# Nanobody contacts on a DUF86 domain-containing protein

The site on this actinomycete DUF86 domain-containing protein posed a problem of mixed chemistry. Its mostly helical surface set acidic side chains and a few arginines beside small and aliphatic residues, so a binder had to cover nonpolar ground while accommodating the charges around it.

Target sequence: MSRTEPELLRTALLHLDFIDEYASMDLEQSVVVDAIALRLAGMIDALSGLPAPVLDDLFGEDWSAMRGLRNRIAHGYHLVAPEVLRITVIEELPDVREIIESRLRTS

Starting nanobody (VHH): QVQLQESGGGLVQAGGSLRLSCAASGNISSINDMGWYRQAPGKEREFVAAILRSGATAYADSVKGRFTISRDNAKNTVYLQMNSLKPEDTAVYYCASLDYDYWGQGTQVTVSS

The two are predicted to dock like this:
Amino acid sequence: MSRTEPELLRTALLHLDFIDEYASMDLEQSVVVDAIALRLAGMIDALSGLPAPVLDDLFGEDWSAMRGLRNRIAHGYHLVAPEVLRITVIEELPDVREIIESRLRTS
Amino acid sequence: QVQLQESGGGLVQAGGSLRLSCAASGNISSINDMGWYRQAPGKEREFVAAILRSGATAYADSVKGRFTISRDNAKNTVYLQMNSLKPEDTAVYYCASLDYDYWGQGTQVTVSS
């Protein structure tokens, strides 16, 4: 069953909702940080189902940074500093959410 | 290909300061977020500081208030200002892209008591 652009975008938003919930928990606990990392990977995987022109239009060069993070979570997680995951959640994900929500409002 | 080159390491007395530089060259459009890691002999490599494309910064607890990461996009260079140095800061310091595809060769920092 192929997934449509709105279905992929809503799946990404589901992961973002879980990240927001986990971010209200104790971020000093490694299990909370690990859960956030898993949801970040899920969000990026959902977005990766979108055609390359759509990803370029939505995120531009930020998409390559997101793919890099996803790769490190899968293949080098011991190198991913929890501090970087925390600041990503706080400073960068609100913009990602707005981009996705805006795209859904106009499609 | 991206090459990262650290500089600025050396020997310094406790309480002193050093400034590390990380110059990026090559196909640098593929790197946005940068960081510093360090490795003391017999220990695992540990996170020190990061600077994101947005300008947001993060620090390990052990260096907060003493170290400052910054970047000069015109020079494609990231800096680590290291103040109030302690013998515990002795390590090889590595610059890295935060997707971890690119690492520098390292620069030795030695803090004597």

All structures and binding outcomes described here came from prediction, not measurement. Residues are numbered sequentially along each chain, rather than by an antibody scheme. Each variant was built on, and compared with, the best design so far, called the incumbent. Edited residues always belong to the binder, and the residues they contact to the target.

## CDR2 and the target's Leu79 edge

The first variant was p.Arg53Tyr/p.Ser54Lys/p.Tyr100Trp. In CDR2, Arg53 had formed a salt bridge with the target's Asp62, and Ser54 a hydrogen bond to Glu92. In CDR3, Tyr100 had rested against Arg72, Leu79 and Val80 and hydrogen-bonded to the Leu79 backbone. Given these edits, the binder was predicted to bind worse. Tyr53 lay against Ala65, Lys54 took over the Asp62 bridge, and Trp100 touched Gly76 and Leu79, while the binder's Asp33 paired with Arg72. The new pairings apparently did not make up for the lost hydrogen bonds.

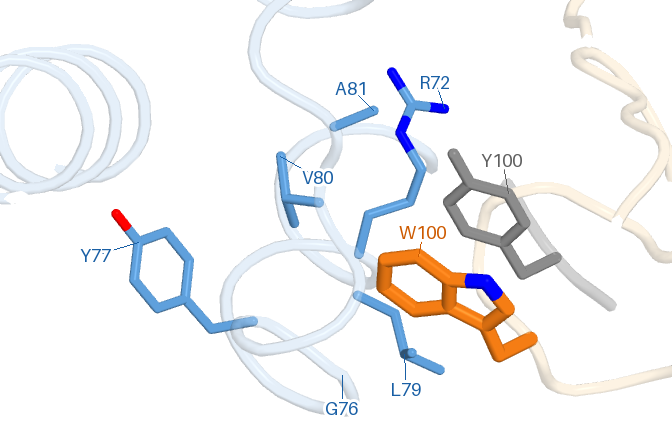
The p.Tyr100Trp edit near the target's Arg72, Leu79 and Val80, with the old side chain gray, the new one orange and target residues blue. Dashes in these pictures mark polar contacts in a single prediction; the text counts only contacts that most of the models share.

In p.Ser54Phe/p.Tyr59Trp/p.Asp101Glu, Ser54 had been the partner of Glu92, whereas Tyr59 in CDR2 and Asp101 in CDR3 had only grazed Glu83 and Arg72, respectively. In this binder, the edits sharply reduced predicted binding. The variant could not be placed reliably on the target. Phenylalanine cannot donate a side-chain hydrogen bond to a carboxylate, which may have contributed.

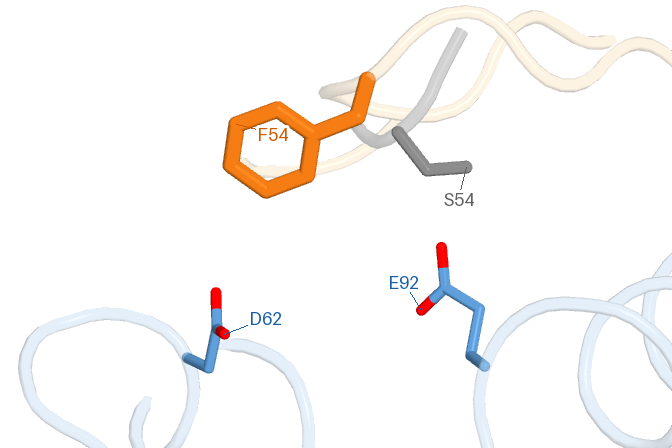
The p.Ser54Phe edit laid onto the earlier design's pose, with the target's Asp62 and Glu92.

The edits p.Ala58Asn/p.Tyr100Val replaced a CDR2 alanine lying against the target's Glu83 and the tyrosine beside Leu79. This variant was expected to show much weaker binding than the incumbent. Its position was uncertain. Valine lacks tyrosine's reach and hydroxyl, and asparagine may have crowded a spot suited to a methyl group.

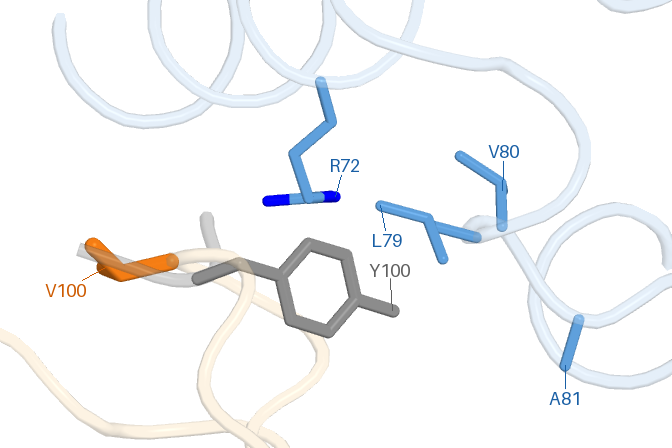
The p.Tyr100Val edit with the target's Arg72, Leu79, Val80 and Ala81.

## Around the target's Ile87

The variant p.Asn32Asp/p.Leu52Tyr/p.Asp99Ser spanned all three loops. Asn32 in CDR1 had brushed Glu61, Ser64 and Ala65, and Leu52 in CDR2 had leaned on Ile87 and Glu92. Asp99 in CDR3 had touched Gly68 and bonded to Arg72 through its own backbone. Relative to the incumbent, the edits greatly weakened the modelled association. No dependable arrangement emerged. An acid near the target's Glu61 and a bulky ring near Ile87 were both plausible burdens.

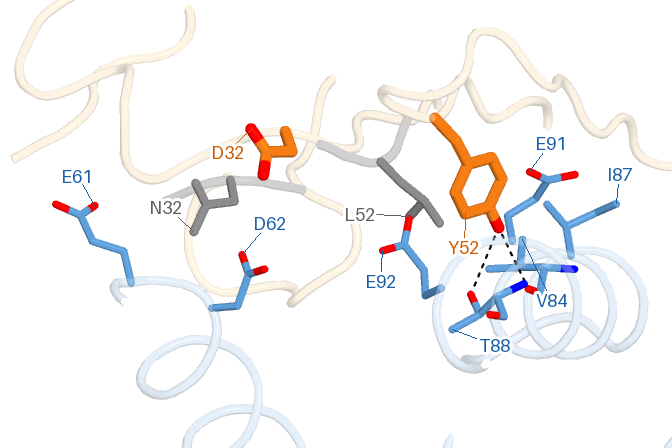
The p.Leu52Tyr and p.Asn32Asp edits with the target's Glu61, Asp62, Ile87 and Glu92.

With p.Leu52Met/p.Thr57Asn, Leu52 changed alongside a CDR2 threonine that had made only marginal contact with Ile87. When the binder carried this pair, its predicted affinity held roughly steady, and the incumbent stayed. Met52 settled against Val84, and Asn57 remained at the fringe of Ile87. A flexible, nonpolar methionine seemed able to stand in for leucine.

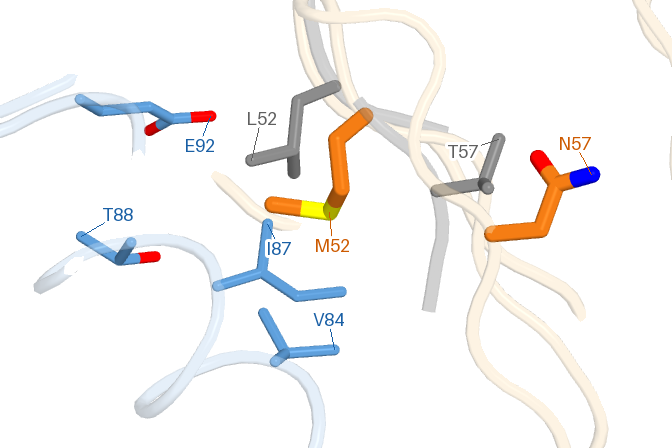
The p.Leu52Met and p.Thr57Asn edits with the target's Val84, Ile87, Thr88 and Glu92.

Next, p.Leu52Thr/p.Tyr100His altered the leucine on the target's Ile87 and the tyrosine on its Leu79. Given these edits, the binder was expected to bind far worse. The prediction settled on no trustworthy placement. Both replacements were smaller and more polar, so both patches may have lost nonpolar cover.

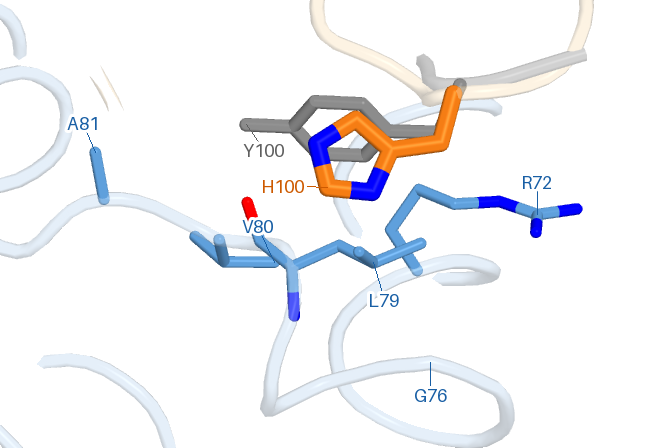
The p.Tyr100His edit laid onto the earlier design's pose, with the target's Arg72, Leu79 and Val80.

The pair p.Leu52Met/p.Ala58Asn combined two substitutions already seen, at the residues facing Ile87 and Glu83. In this binder, they cut predicted binding heavily. The binding geometry was left undefined. Because Met52 had been tolerated alongside Asn57, suspicion fell on Asn58, perhaps too large for its place against the target's helix.

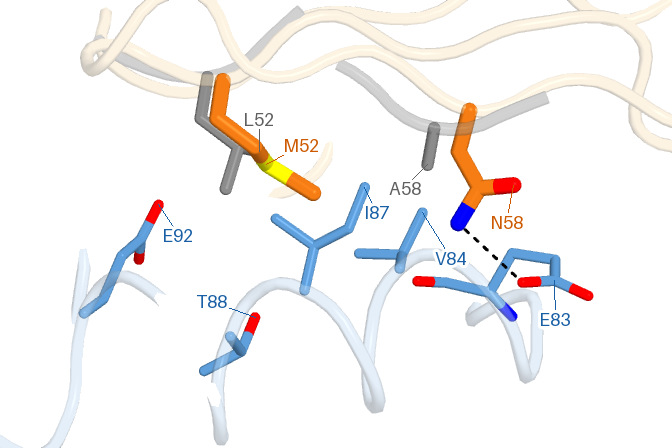
The p.Leu52Met and p.Ala58Asn edits with the target's Glu83, Val84, Ile87 and Glu92.

## The flanks of CDR2 and CDR3

The variant p.Tyr59Asn/p.Asp101Lys changed two residues that had only skimmed the target's Glu83 and Arg72. It was expected to show weaker binding than the incumbent. It could not be positioned with confidence. Lysine may have been repelled by Arg72, but such faint original contacts explained little.

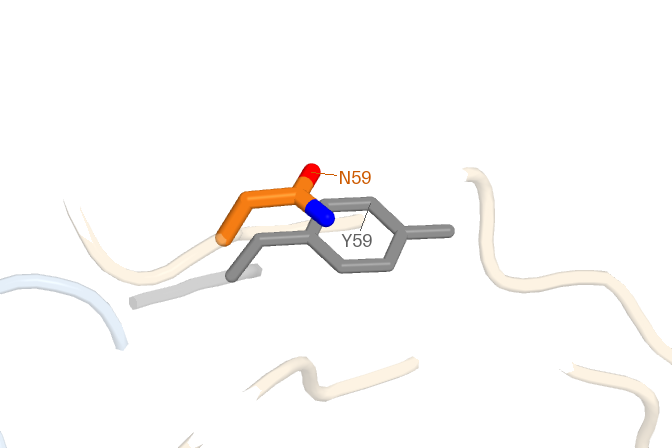
The p.Tyr59Asn edit, with no target residue close enough to be drawn.

In p.Arg53Phe/p.Tyr100Glu/p.Asp101Gln, the outgoing residues had bridged to Asp62, covered Leu79 and grazed Arg72, respectively. Relative to the incumbent, the edits severely weakened the computed association. No credible complex resulted. Giving up a salt bridge while putting a charge beside the target's Leu79 and Val80 probably cost too much.

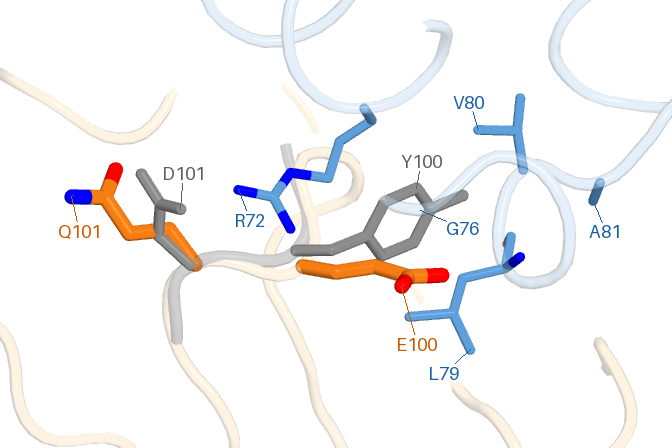
The p.Tyr100Glu and p.Asp101Gln edits laid onto the earlier design's pose, with the target's Arg72, Leu79 and Val80.

## CDR1 and the target's Glu61 to Leu69 stretch

The edits p.Ser30Gly/p.Asn32Tyr/p.Asp99Glu involved a CDR1 serine with no steady contact, the asparagine that had brushed Glu61, Ser64 and Ala65, and the aspartate touching Gly68 and Arg72. When the binder carried them, its predicted affinity rose, and this variant became the incumbent. The Gly30 backbone hydrogen-bonded to Ser64, and Tyr32 lay against Glu61 and Ser64. Glu99 kept the Gly68 contact but not the bond to Arg72. The binder's Ser54 drew closer to Glu92, while its Tyr100 let go of Arg72 and Leu79. Fuller engagement of CDR1 probably outweighed those losses, though no edit was isolated.

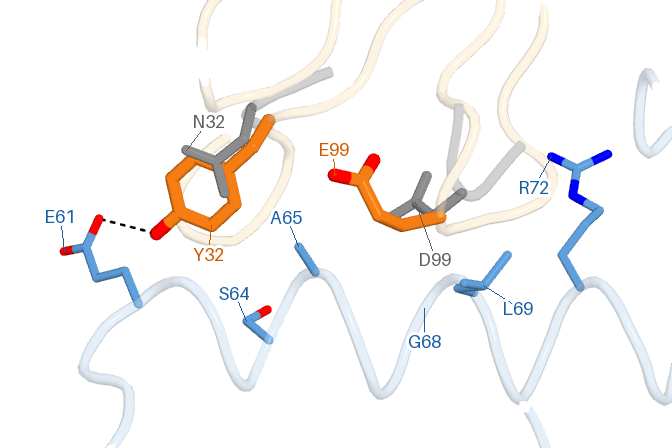
The p.Asp99Glu and p.Asn32Tyr edits with the target's Glu61, Ser64, Gly68 and Arg72.

Then p.Tyr32Asn/p.Ala50Trp removed the ring from Glu61 and Ser64 and enlarged a CDR2 alanine that had just reached Val84. Given these edits, the binder was predicted to bind much worse. Its placement became unreliable. Asn32 had been compatible with a defined complex in the starting design, so crowding by Trp50 may have compounded the loss of the ring.

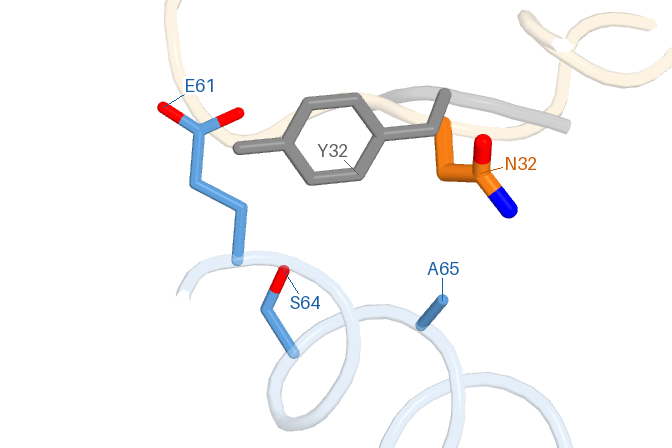
The p.Tyr32Asn edit with the target's Glu61, Ser64 and Ala65.

In p.Ser29Ala/p.Glu99Tyr, Ser29 in CDR1 had made no lasting contact, and Glu99 had touched Gly68. In this binder, the edits boosted predicted binding greatly, and both were carried forward in a new incumbent. Ala29 stayed clear of the target, while Tyr99 spread across Ala65, Gly68, Leu69 and Val84. The binder's Tyr100 now lay on Gly68 and hydrogen-bonded to the side chain and backbone of Ser64. Its framework residues Tyr37 and Trp103 released Leu79, and Ser54 eased away from Glu92 but kept its hydrogen bond. The likeliest explanation was that small alanine and glycine residues left a shallow nonpolar floor suited to a flat ring, although Ala29 could have contributed indirectly.

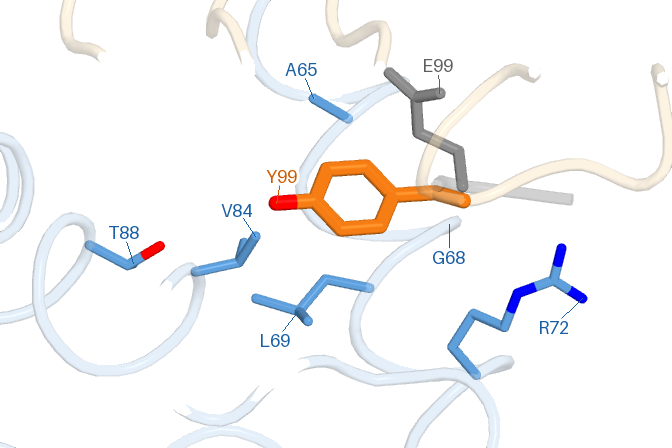
The p.Glu99Tyr edit with the target's Ala65, Gly68, Leu69 and Val84.

## The nonpolar centre and its acidic rim

The variant p.Thr57Val/p.Leu98Glu/p.Tyr99Asp changed the threonine at the edge of Ile87 and two CDR3 residues. Leu98 had rested on Val84 and bonded through its backbone to Arg72, and Tyr99 had covered the floor around Gly68. The variant was expected to show far weaker binding than the incumbent. No convincing orientation was found. Two carboxylates facing nonpolar surface would probably have shed water without enough compensation.

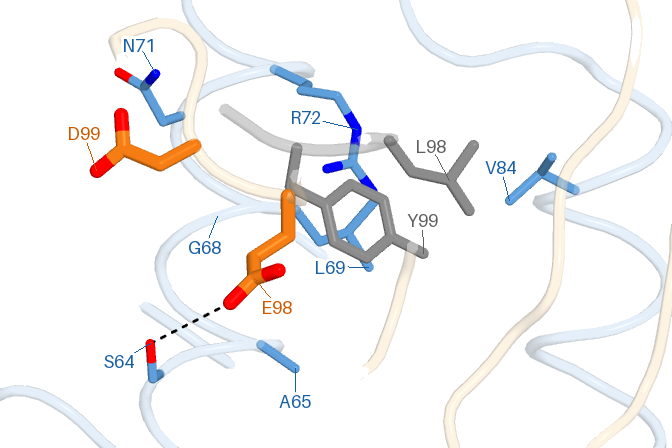
The p.Tyr99Asp and p.Leu98Glu edits with the target's Gly68, Leu69, Arg72 and Val84.

With p.Leu52Tyr/p.Ser54Tyr/p.Leu98Glu, the outgoing side chains had met Ile87 and Glu92, hydrogen-bonded to Glu92, and covered Val84, respectively. Relative to the incumbent, the edits greatly weakened the predicted association. The complex was too uncertain to interpret. Two rings may have overfilled the space near the target's Glu92, and Glu98 again offered a charge to a nonpolar partner.

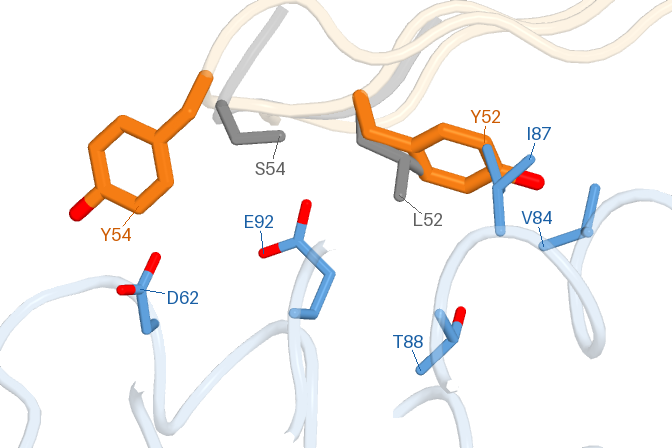
The p.Leu52Tyr and p.Ser54Tyr edits laid onto the earlier design's pose, with the target's Asp62, Ile87 and Glu92.

The pair p.Gly30Arg/p.Arg53Tyr replaced a glycine that by now only skirted Glu61 and Ser64, and the arginine bridging to Asp62. When the binder carried both, its predicted affinity fell. Arg30 sat near the target's Arg67, and Tyr53 touched Asp62 without pairing charges. The positive charge had in effect moved from an attractive setting to a repulsive one, which probably accounted for the decline.

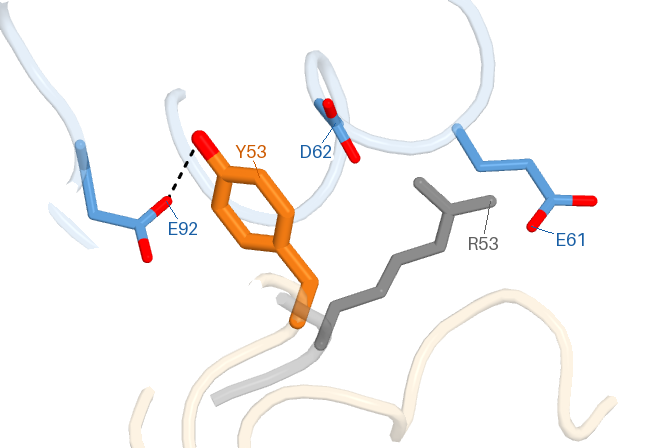
The p.Arg53Tyr edit with the target's Glu61, Asp62 and Glu92.

In p.Tyr59Phe/p.Tyr99Lys, one tyrosine had grazed Glu83 and the other had spanned Ala65, Gly68, Leu69 and Val84. Given these edits, the binder was expected to bind far worse. Phe59 remained peripheral. Lys99 touched Ala65 and Leu69 and bridged to Glu92, but left Gly68 and Val84. The binder's Leu52 and Ser54 lost Glu92, its Tyr32 lost Glu61, and its Asp33 lay near the like-charged Glu92. Neither the new bridge nor renewed framework contact with Leu79 appeared to replace the ring.

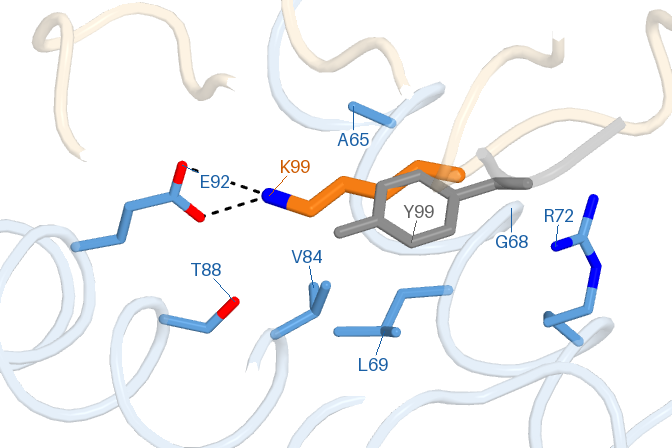
The p.Tyr99Lys edit with the target's Ala65, Leu69, Val84 and Glu92.

The edits p.Arg53Gly/p.Ser54Asn/p.Tyr100His changed the partners of Asp62 and Glu92, along with the tyrosine engaging Ser64, Gly68 and Arg72. In this binder, they reduced modelled binding steeply. Gly53 made no steady contact, and Asn54 bonded to Glu91 instead. His100 retained bonds to Ser64 and Arg72 and added one to the Ala65 backbone, but left Gly68. The binder's Asp101 lost a salt bridge with Arg72, and its Tyr32 left Glu61. Losing two ion pairs probably outweighed new contacts with the target's Leu79 and Glu91.

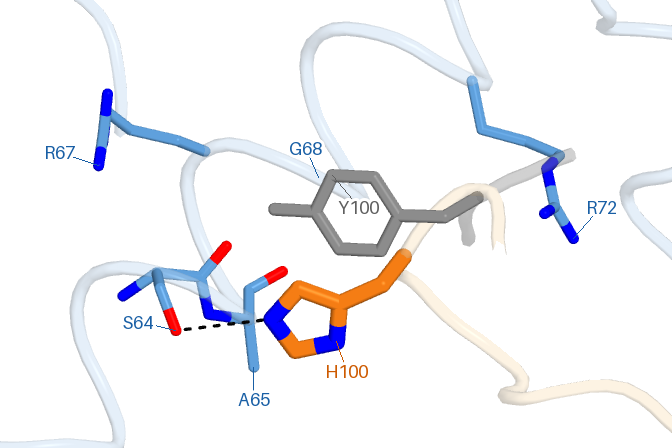
The p.Tyr100His edit with the target's Ser64, Ala65, Gly68 and Arg72.

In p.Gly30Phe/p.Ala50Gly/p.Tyr99Asp, Gly30 had skirted Glu61 and Ser64, Ala50 had just reached Val84, and Tyr99 had filled the nonpolar floor. This variant was expected to show much weaker binding than the incumbent. Phe30 only brushed Ser64, Gly50 made no lasting contact, and Asp99 reached just Gly68 and Leu69. The binder's Tyr37 regained its bond to the Leu79 backbone, but its Asp101 lost the Arg72 bridge. A short, charged side chain again seemed a poor substitute for the ring.

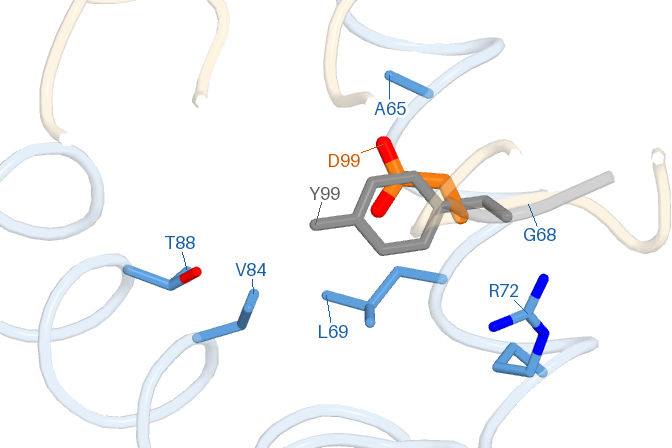
The p.Tyr99Asp edit with the target's Ala65, Gly68, Leu69 and Val84.

## The whole interface

The best design overall carried p.Ser29Ala/p.Ser30Gly/p.Asn32Tyr/p.Asp99Tyr relative to the start. It was predicted to bind far better than the starting nanobody, with a confidently modelled interface.

Final sequence: QVQLQESGGGLVQAGGSLRLSCAASGNIAGIYDMGWYRQAPGKEREFVAAILRSGATAYADSVKGRFTISRDNAKNTVYLQMNSLKPEDTAVYYCASLYYDYWGQGTQVTVSS

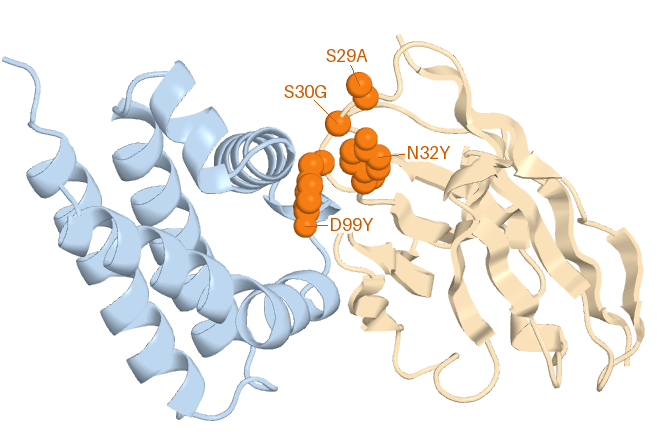
The whole final complex, with the target pale blue, the binder pale orange and side chains that differ from the start shown as orange spheres.

Because edits always came in groups, preferences at single positions remained inferences. The predictions favored an aromatic ring at binder position 99, over the target's Ala65, Gly68, Leu69 and Val84. Around it they favored nonpolar cover from the binder's Leu98 on Val84, Leu52 on Ile87 (with methionine tolerated in the starting design), and framework Phe47 on Ala81, Glu83 and Val84. Small alanines at binder positions 56 and 58 suited the close approach to Glu91 and Glu83.

At the rim, the predictions favored matched polar partners: the binder's Arg53 with Asp62, Asp101 with Arg72, Ser54 with Glu92, Tyr32 with Glu61, and Tyr100 with Ser64. Framework contact with the target's Leu79 appeared dispensable. The combinations to avoid were those that put charge at binder position 98 or in place of Tyr99, added bulk at positions 50, 52, 54 or 58, gave up Arg53 or Tyr100, or brought a positive side chain near the target's arginines.